Mutating an antibody Fv against the UPF0337 protein Atu4724

The starting design was an antibody Fv positioned on a mostly helical surface of the UPF0337 protein Atu4724. All structures and effects on binding described here were computed, not measured.

Target sequence: MDWNRVEGNWKQMKGKVKEQWGKLTDDDLDVINGKREQLEGKIQERYGYEKDRTKKDIDDWYGRQGW

Starting design: VH: QVQLVESGGGVVRPGRSLRLSCAASGFTFSSYEMNWVRQAPGKGLEWVAYITKRRGVAYYRDSVKGRFTISRDDSKNTLYLQMNSLRTEDTAVYYCAREYTFTTISGFDYTIMDVWGLGTTVTVSS VL: DIVMTQSPLSLSVTPGEPASISCRSSQSLLLSPGENFLDWYLQKPGHSPQLLIYLASNRFSGVPDRFSGSGSGTEYTLKISRVEAEDVGVYYCMQVLQISYTFGQGTKLEIK

Structure prediction before any mutation:
């Protein structure tokens, strides 16, 4: 996984993130600003998921994007 | 009719401050991201800053970061640029521009600056 | 920042003749697999910039079909099939992939 691709292209990709995690608000996406740790924190906050599940869900989502 | 009108430009000495305004009309201002783009005399275009819709998260070019503040007041349909610690290299015509965002065939968000103001002139000279 | 380099910087064209402007980016603007994040703008004398082309090749509303854009990755071209007097001005390519957005230096088009 190369999260730098997401971080560097956040403006173009945040819509895909919101599609996957619909509880994230537009404000959440702006605060996240492509930082993986911020995305993990917001998903945990909005969904109540544990850390390991959150990391796995992000890894699985990234793998499905074909980047 | 969609319109953007900049104001607040002037002649100031280095180290001083100016506040630019961009009055928007003819569209739902709070639904659009907004930019400032500048052009020094006889030079090309240079992006300065943009601000996200509603919440106002701001992004800047490095040369103005810490000196300029982009902000918006959605109740007044107005975009602002507070310019502090002005330098001679900040001398330019300043344009505000509206971003229109759409989804590409590949599912990415794409933005264009589809509406521009007429510009306001800032001159920083000793 | 992604550096955008235009060539030529100045162009003098006989009316009715074609014109071609090149734009090179210091890194790929193709968000693969996907689209090229490149726009073209025209600034006519005494006016603010206006959008001509987005997504490297799509004409914006109201832009005459004598304008066309092409290219991918790091190299892009704007072509005008038959230059008219109203086409005079400065043409800028702009990358819209990464903040900070960056423009090329501009290409001034004049009529002979």
């Amino acid at each position: 996984m190369d999260w730098n691709r997401v971080e560097g292209n956040w403006k173009q990709m945040k819509g895909k993130v919101k599609e996957q995690w619909g509880k994230l608000t537009d404000d959440d996406l702006d605060v996240i600003n492509g930082k993986r740790e911020q995305l993990e924190g917001k998903i945990q906050e909005r969904y109540g998921y544990e850390k390991d599940r959150t990391k796995k869900d992000i890894d699985d989502w990234y793998g499905r994007q074909g980047w | 009719q969609v319109q953007l009108v900049e104001s607040g430009g002037g002649v100031v000495r280095p180290g001083r401050s100016l506040r630019l305004s961009c009055a928007a009309s003819g569209f739902t201002f709070s639904s659009y991201e907004m930019n400032w783009v500048r052009q020094a005399p006889g030079k090309g275009l240079e992006w300065v800053a943009y601000i996200t819709k509603r919440r106002g998260v701001a992004y800047y070019r490095d040369s103005v970061k810490g000196r300029f503040t982009i902000s918006r007041d959605d109740s007044k349909n107005t975009l602002y640029l507070q310019m502090n610690s002005l330098r001679t290299e900040d001398t330019a015509v300043y344009y505000c521009a509206r971003e229109y965002t759409f989804t590409t065939i590949s599912g990415f968000d794409y933005t264009i600056m589809d509406v521009w103001g007429l510009g306001t002139t800032v001159t920083v000279s000793s | 920042d992604i550096v955008m380099t235009q060539s030529p910087l100045s162009l003098s064209v006989t009316p009715g003749e074609p014109a071609s402007i090149s734009c090179r980016s210091s890194q790929s603007l193709l968000l693969s697999p996907g689209e090229n994040f490149l726009d073209w703008y025209l600034q006519k004398p005494g006016h603010s910039p206006q959008l001509l082309i987005y997504l490297a090749s799509n004409r914006f509303s109201g832009v005459p079909d004598r304008f066309s854009g092409s290219g991918s990755g790091t190299e892009y071209t704007l072509k005008i099939s038959r230059v008219e007097a109203e086409d005079v001005g400065v043409y800028y390519c702009m990358q819209v992939l990464q903040i900070s957005y960056t423009f090329g230096q501009g290409t001034k088009l004049e009529i002979k």

Numbering is sequential along each chain. Target K11 formed salt bridges with heavy-chain E33 and E99 and lay against heavy-chain Y50 and T111 and light-chain Y101. Target Q12 sat among heavy-chain F108 and D109 and light-chain L31 and F37, hydrogen bonding to the backbone of light-chain V96 and L97. CDR-H2 covered target D27, D30 and N33.

1. Heavy-chain D109Y replaced a CDR-H3 aspartate that rested on target Q12 and hydrogen bonded to the backbones of Q12 and G15. The predicted gain was large, and this variant became the parent sequence. Tyrosine kept the Q12 contacts and spread across target K14 and G15, while heavy-chain G107 gained a backbone hydrogen bond to target K16. The ring probably suited the surface left open by a glycine in the helix.

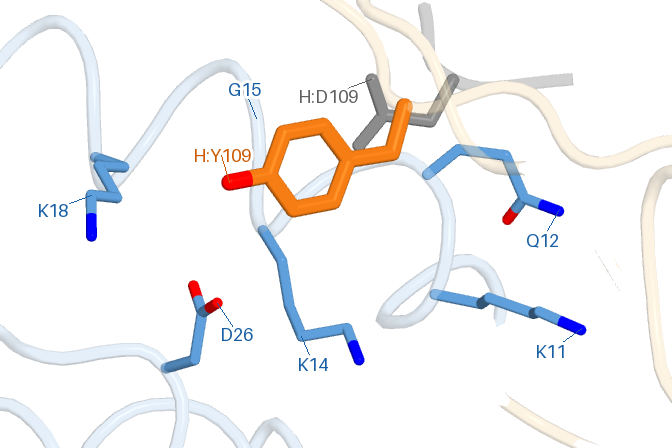
Heavy-chain D109Y, with the old side chain gray, the new one orange, and target residues including Q12, K14 and G15 blue. The close-ups each come from a single predicted structure, whose polar contacts are dashed; a bond that most other predictions lack is treated as absent in the text.

2. Heavy-chain Y50V shortened a CDR-H2 residue lying against target K11. It was predicted to be strongly deleterious. Valine hardly reached K11, heavy-chain T111 lost its contact with that lysine, and light-chain S32 lost a backbone hydrogen bond it had by then formed with target W67. The ring likely supported the lysine's long aliphatic stem.

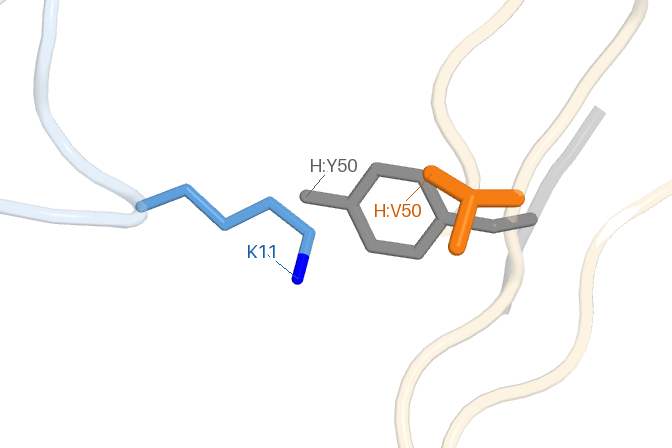
Heavy-chain Y50V beside target K11.

3. Heavy-chain S106R changed a CDR-H3 residue whose backbone hydrogen bonded to target K16. The prediction was neutral, and the parent sequence was retained. That bond survived, although the one from light-chain S32 to target W67 did not. A contact made through the backbone plausibly depended little on the side chain.

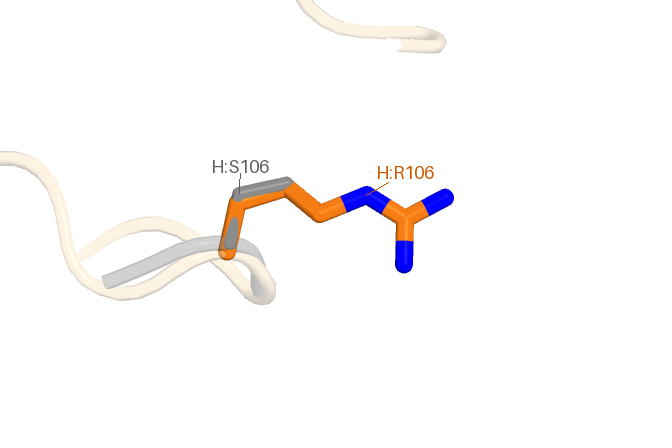
Heavy-chain S106R, with no target residue near enough to be drawn.

4. Heavy-chain R55S + light-chain Y101F altered residues in CDR-H2 and CDR-L3. In the parent sequence, the arginine had no stable target contact and the tyrosine only grazed target K11 and Q12. The pair was predicted to be beneficial and became the new parent sequence. Serine hydrogen bonded to target D30, and phenylalanine settled against K11. Either a short donor near the carboxylate or a less polar ring beside the lysine stem could have helped, but neither was tested alone.

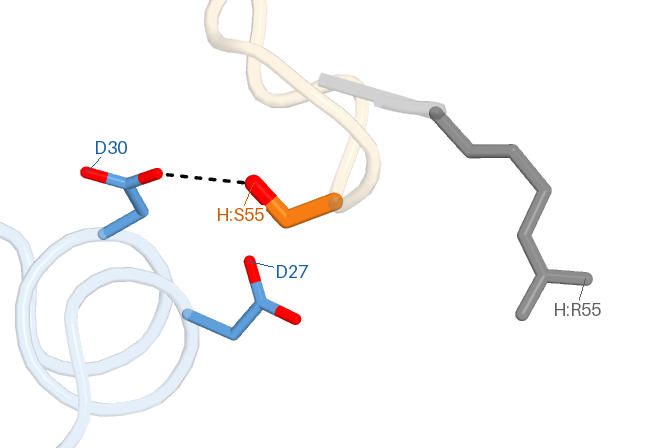
Heavy-chain R55S near target D27 and D30.

5. Heavy-chain Y109T + light-chain F37L replaced rings that both contacted target Q12. The tyrosine also covered target K14 and G15 and now hydrogen bonded to D26. A large predicted loss followed. The complex could not be modelled reliably, so the new contacts were unknown, though reduced aromatic packing around Q12 was a plausible cause.

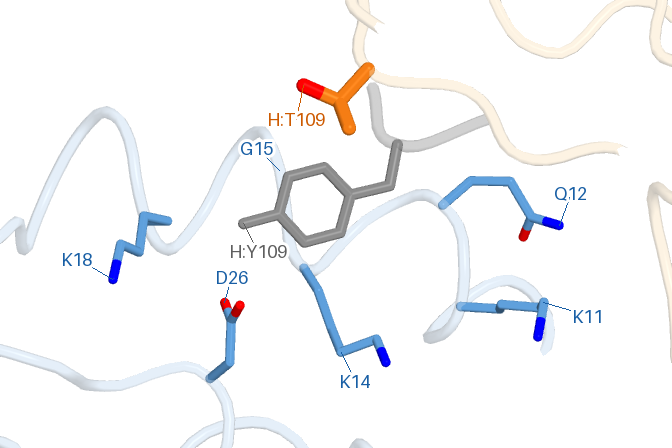
Heavy-chain Y109T, superimposed on the parent's pose, with target Q12, K14, G15 and D26.

6. Heavy-chain Y109T + light-chain S32M paired the same tyrosine mutation with one in CDR-L1, where the serine's backbone bonded to target W67. This was also predicted to be strongly deleterious. Threonine retained the Q12 contacts and bonded to the target G15 backbone, but gave up the packing over K14 and G15 and the D26 bond. Methionine only brushed W67, and heavy-chain T52 gained a hydrogen bond to target D30. Threonine's contacts resembled the original aspartate's, suggesting that the missing ring contributed.

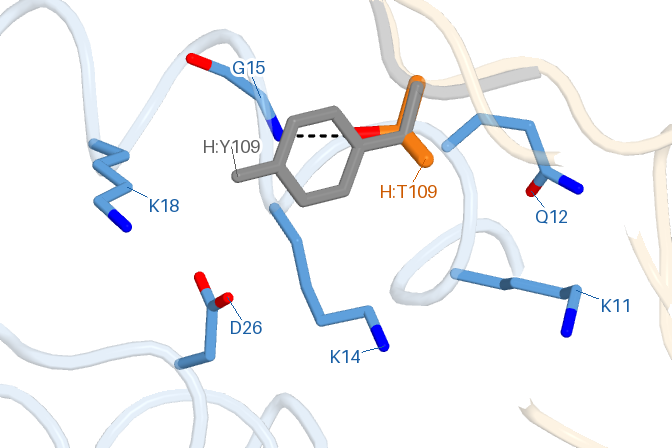
Heavy-chain Y109T facing target Q12, K14, G15 and D26.

7. Heavy-chain T111S + light-chain L31D changed a threonine touching target K11 and a leucine touching target N9 and Q12. The predicted loss was large. No dependable binding geometry emerged. Removing a methyl group and putting a charge in place of leucine may both have eroded nonpolar packing.

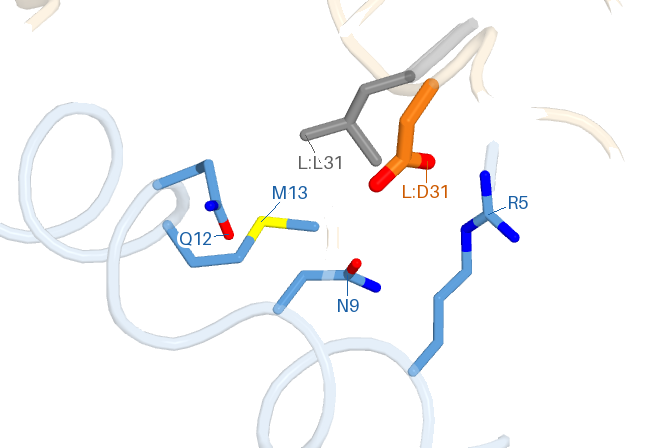
Light-chain L31D, overlaid on the parent's pose, with target R5, N9, Q12 and M13.

8. Light-chain Q98E added a negative charge to a CDR-L3 position in marginal contact with target G8 and N9. It was predicted to be deleterious. Glutamate made the same faint contacts, which left the loss unexplained.

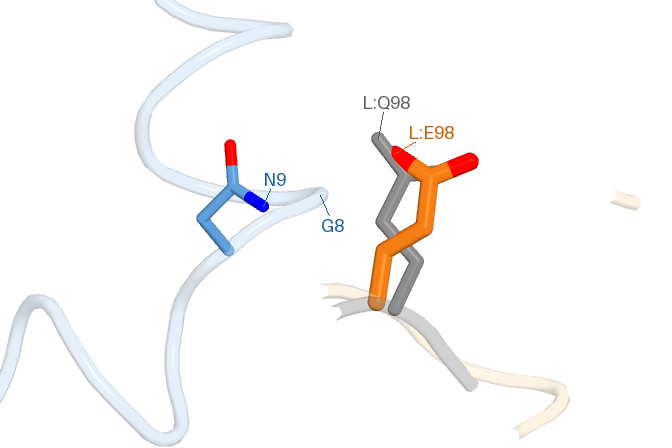
Light-chain Q98E next to target G8 and N9.

9. Heavy-chain Y50D + Y109Q put polar residues in place of the ring against target K11 and the ring spanning Q12, K14 and G15. The result was a large predicted loss, and the model gave no trustworthy placement. This fitted the earlier signs that both positions favored aromatic bulk, without separating their effects.

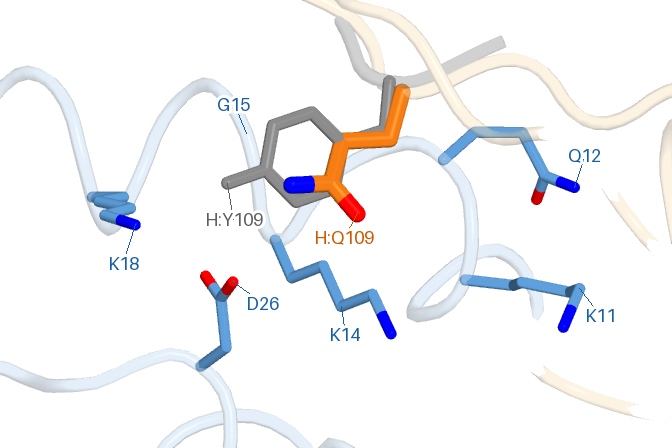
Heavy-chain Y109Q with target K11, Q12, K14, G15 and D26.

10. Heavy-chain Y59H + light-chain F101L changed the tyrosine that touched and hydrogen bonded to target N33, along with the phenylalanine against target K11. The variant was predicted to be deleterious. Histidine scarcely reached N33, and leucine held no consistent contact. Both replacements may have been too short.

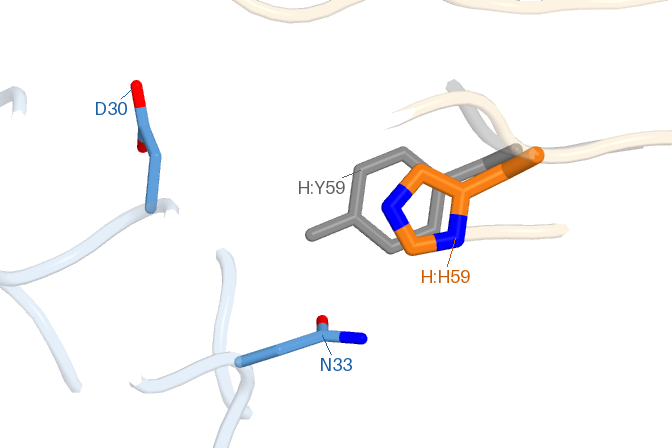
Heavy-chain Y59H near target D30 and N33.

11. Heavy-chain E33K + Y59K replaced the CDR-H1 glutamate that bridged target K11 and K14, close to the like-charged D30, and the tyrosine at target N33. The prediction was strongly deleterious. The variant's position on the target was uncertain. Repulsion from the target lysines probably outweighed any attraction to D30, although losing the tyrosine could also have mattered.

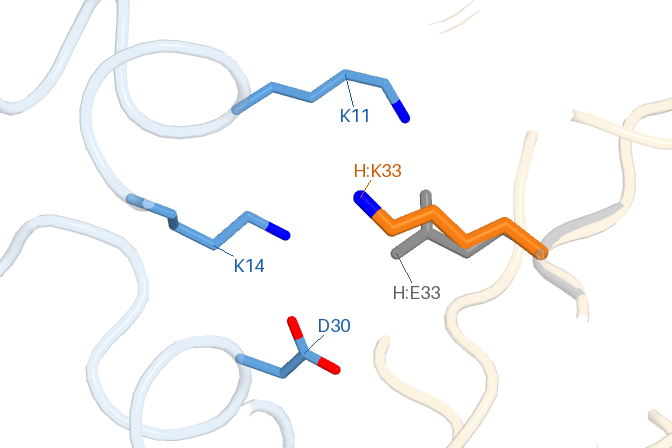
Heavy-chain E33K, placed on the parent's pose, with target K11, K14 and D30.

12. Light-chain S32G + F101L altered the serine bonded through its backbone to target W67 and the ring beside target K11. This brought a predicted loss. Neither new residue kept a stable contact, and heavy-chain F108 lost touch with W67, though light-chain I99 now met K11. Leucine again seemed a poor substitute for the ring, and glycine may have loosened CDR-L1.

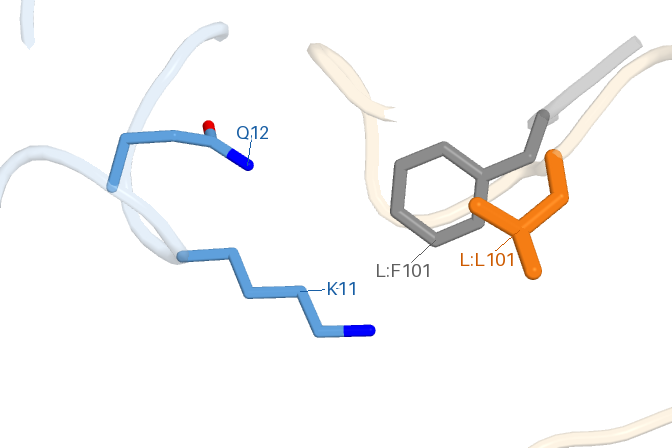
Light-chain F101L beside target K11 and Q12.

13. Heavy-chain S55R + Y109D restored the starting residues in place of the serine bonded to target D30 and the tyrosine over Q12, K14 and G15. The predicted loss was large. The hydrogen bonds to target D30 and D26 disappeared, as did the packing over K14 and G15 and the bond from heavy-chain G107 to target K16. Given variant 1, losing the tyrosine probably explained much of this.

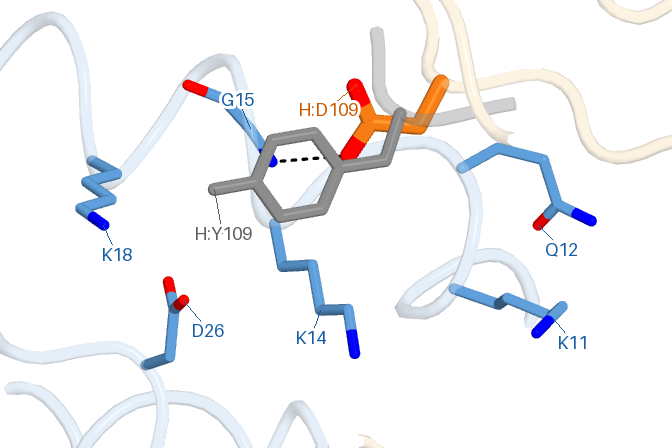
Heavy-chain Y109D facing target Q12, K14, G15 and D26.

14. Heavy-chain E99Q removed the charge from a CDR-H3 glutamate paired with target K11. It was predicted to be strongly deleterious. Glutamine made only glancing contact with K11, and heavy-chain F108 came away from target W67. Because glutamine is nearly the same size as glutamate, the salt bridge was likely what mattered.

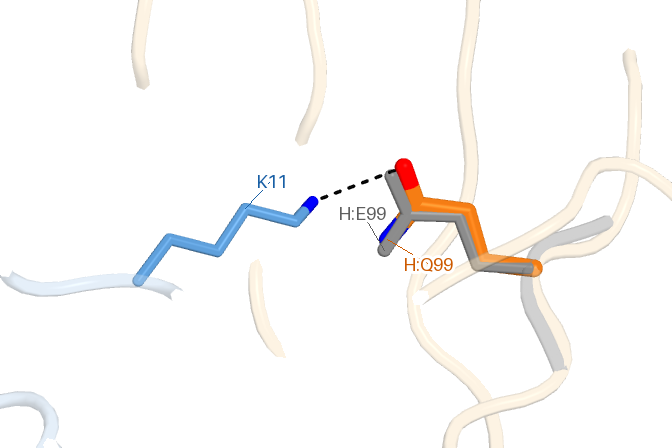
Heavy-chain E99Q next to target K11.

15. Light-chain L31V trimmed the CDR-L1 leucine resting on target N9 and Q12. A large loss was predicted. Valine made no lasting target contact, suggesting that this position needed leucine's reach as well as its nonpolar character.

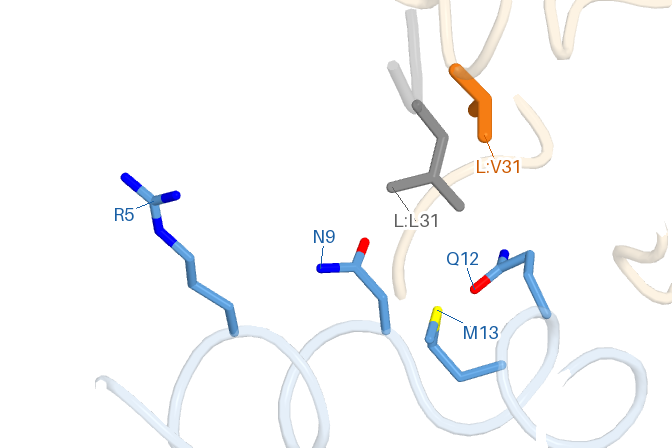
Light-chain L31V with target R5, N9, Q12 and M13.

The best design was variant 4, carrying heavy-chain R55S + D109Y and light-chain Y101F. It showed a large predicted gain over the start, with a confidently modelled interface.

Final design: VH: QVQLVESGGGVVRPGRSLRLSCAASGFTFSSYEMNWVRQAPGKGLEWVAYITKRSGVAYYRDSVKGRFTISRDDSKNTLYLQMNSLRTEDTAVYYCAREYTFTTISGFYYTIMDVWGLGTTVTVSS VL: DIVMTQSPLSLSVTPGEPASISCRSSQSLLLSPGENFLDWYLQKPGHSPQLLIYLASNRFSGVPDRFSGSGSGTEYTLKISRVEAEDVGVYYCMQVLQISFTFGQGTKLEIK

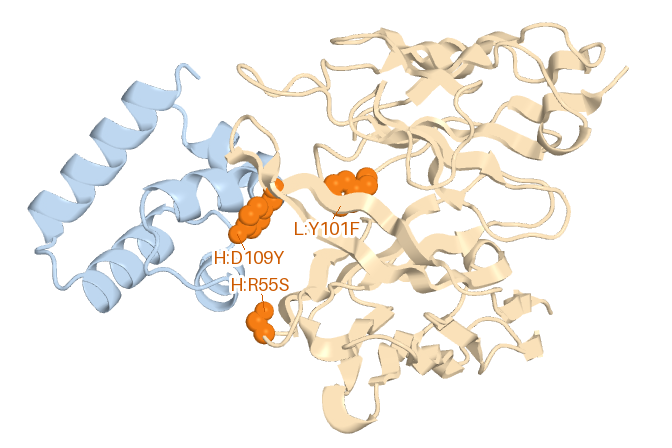
The final complex, with the target pale blue, the binder pale orange, and side chains that differ from the start as orange spheres.

The predictions favored a binder that enclosed target K11 and Q12. For K11, that meant acidic partners at heavy-chain 99 and probably 33, with aromatic walls at heavy-chain 50 and probably light-chain 101. Around Q12, they favored leucine at light-chain 31 and especially tyrosine at heavy-chain 109, extending over target K14 and G15. Support for heavy-chain S55, Y59 and T111 and light-chain F37 was less direct, coming only from paired mutations. The changes to avoid were shrinking the packing residues, even conservatively, neutralizing or reversing the charges facing target K11, and placing glutamate at light-chain 98.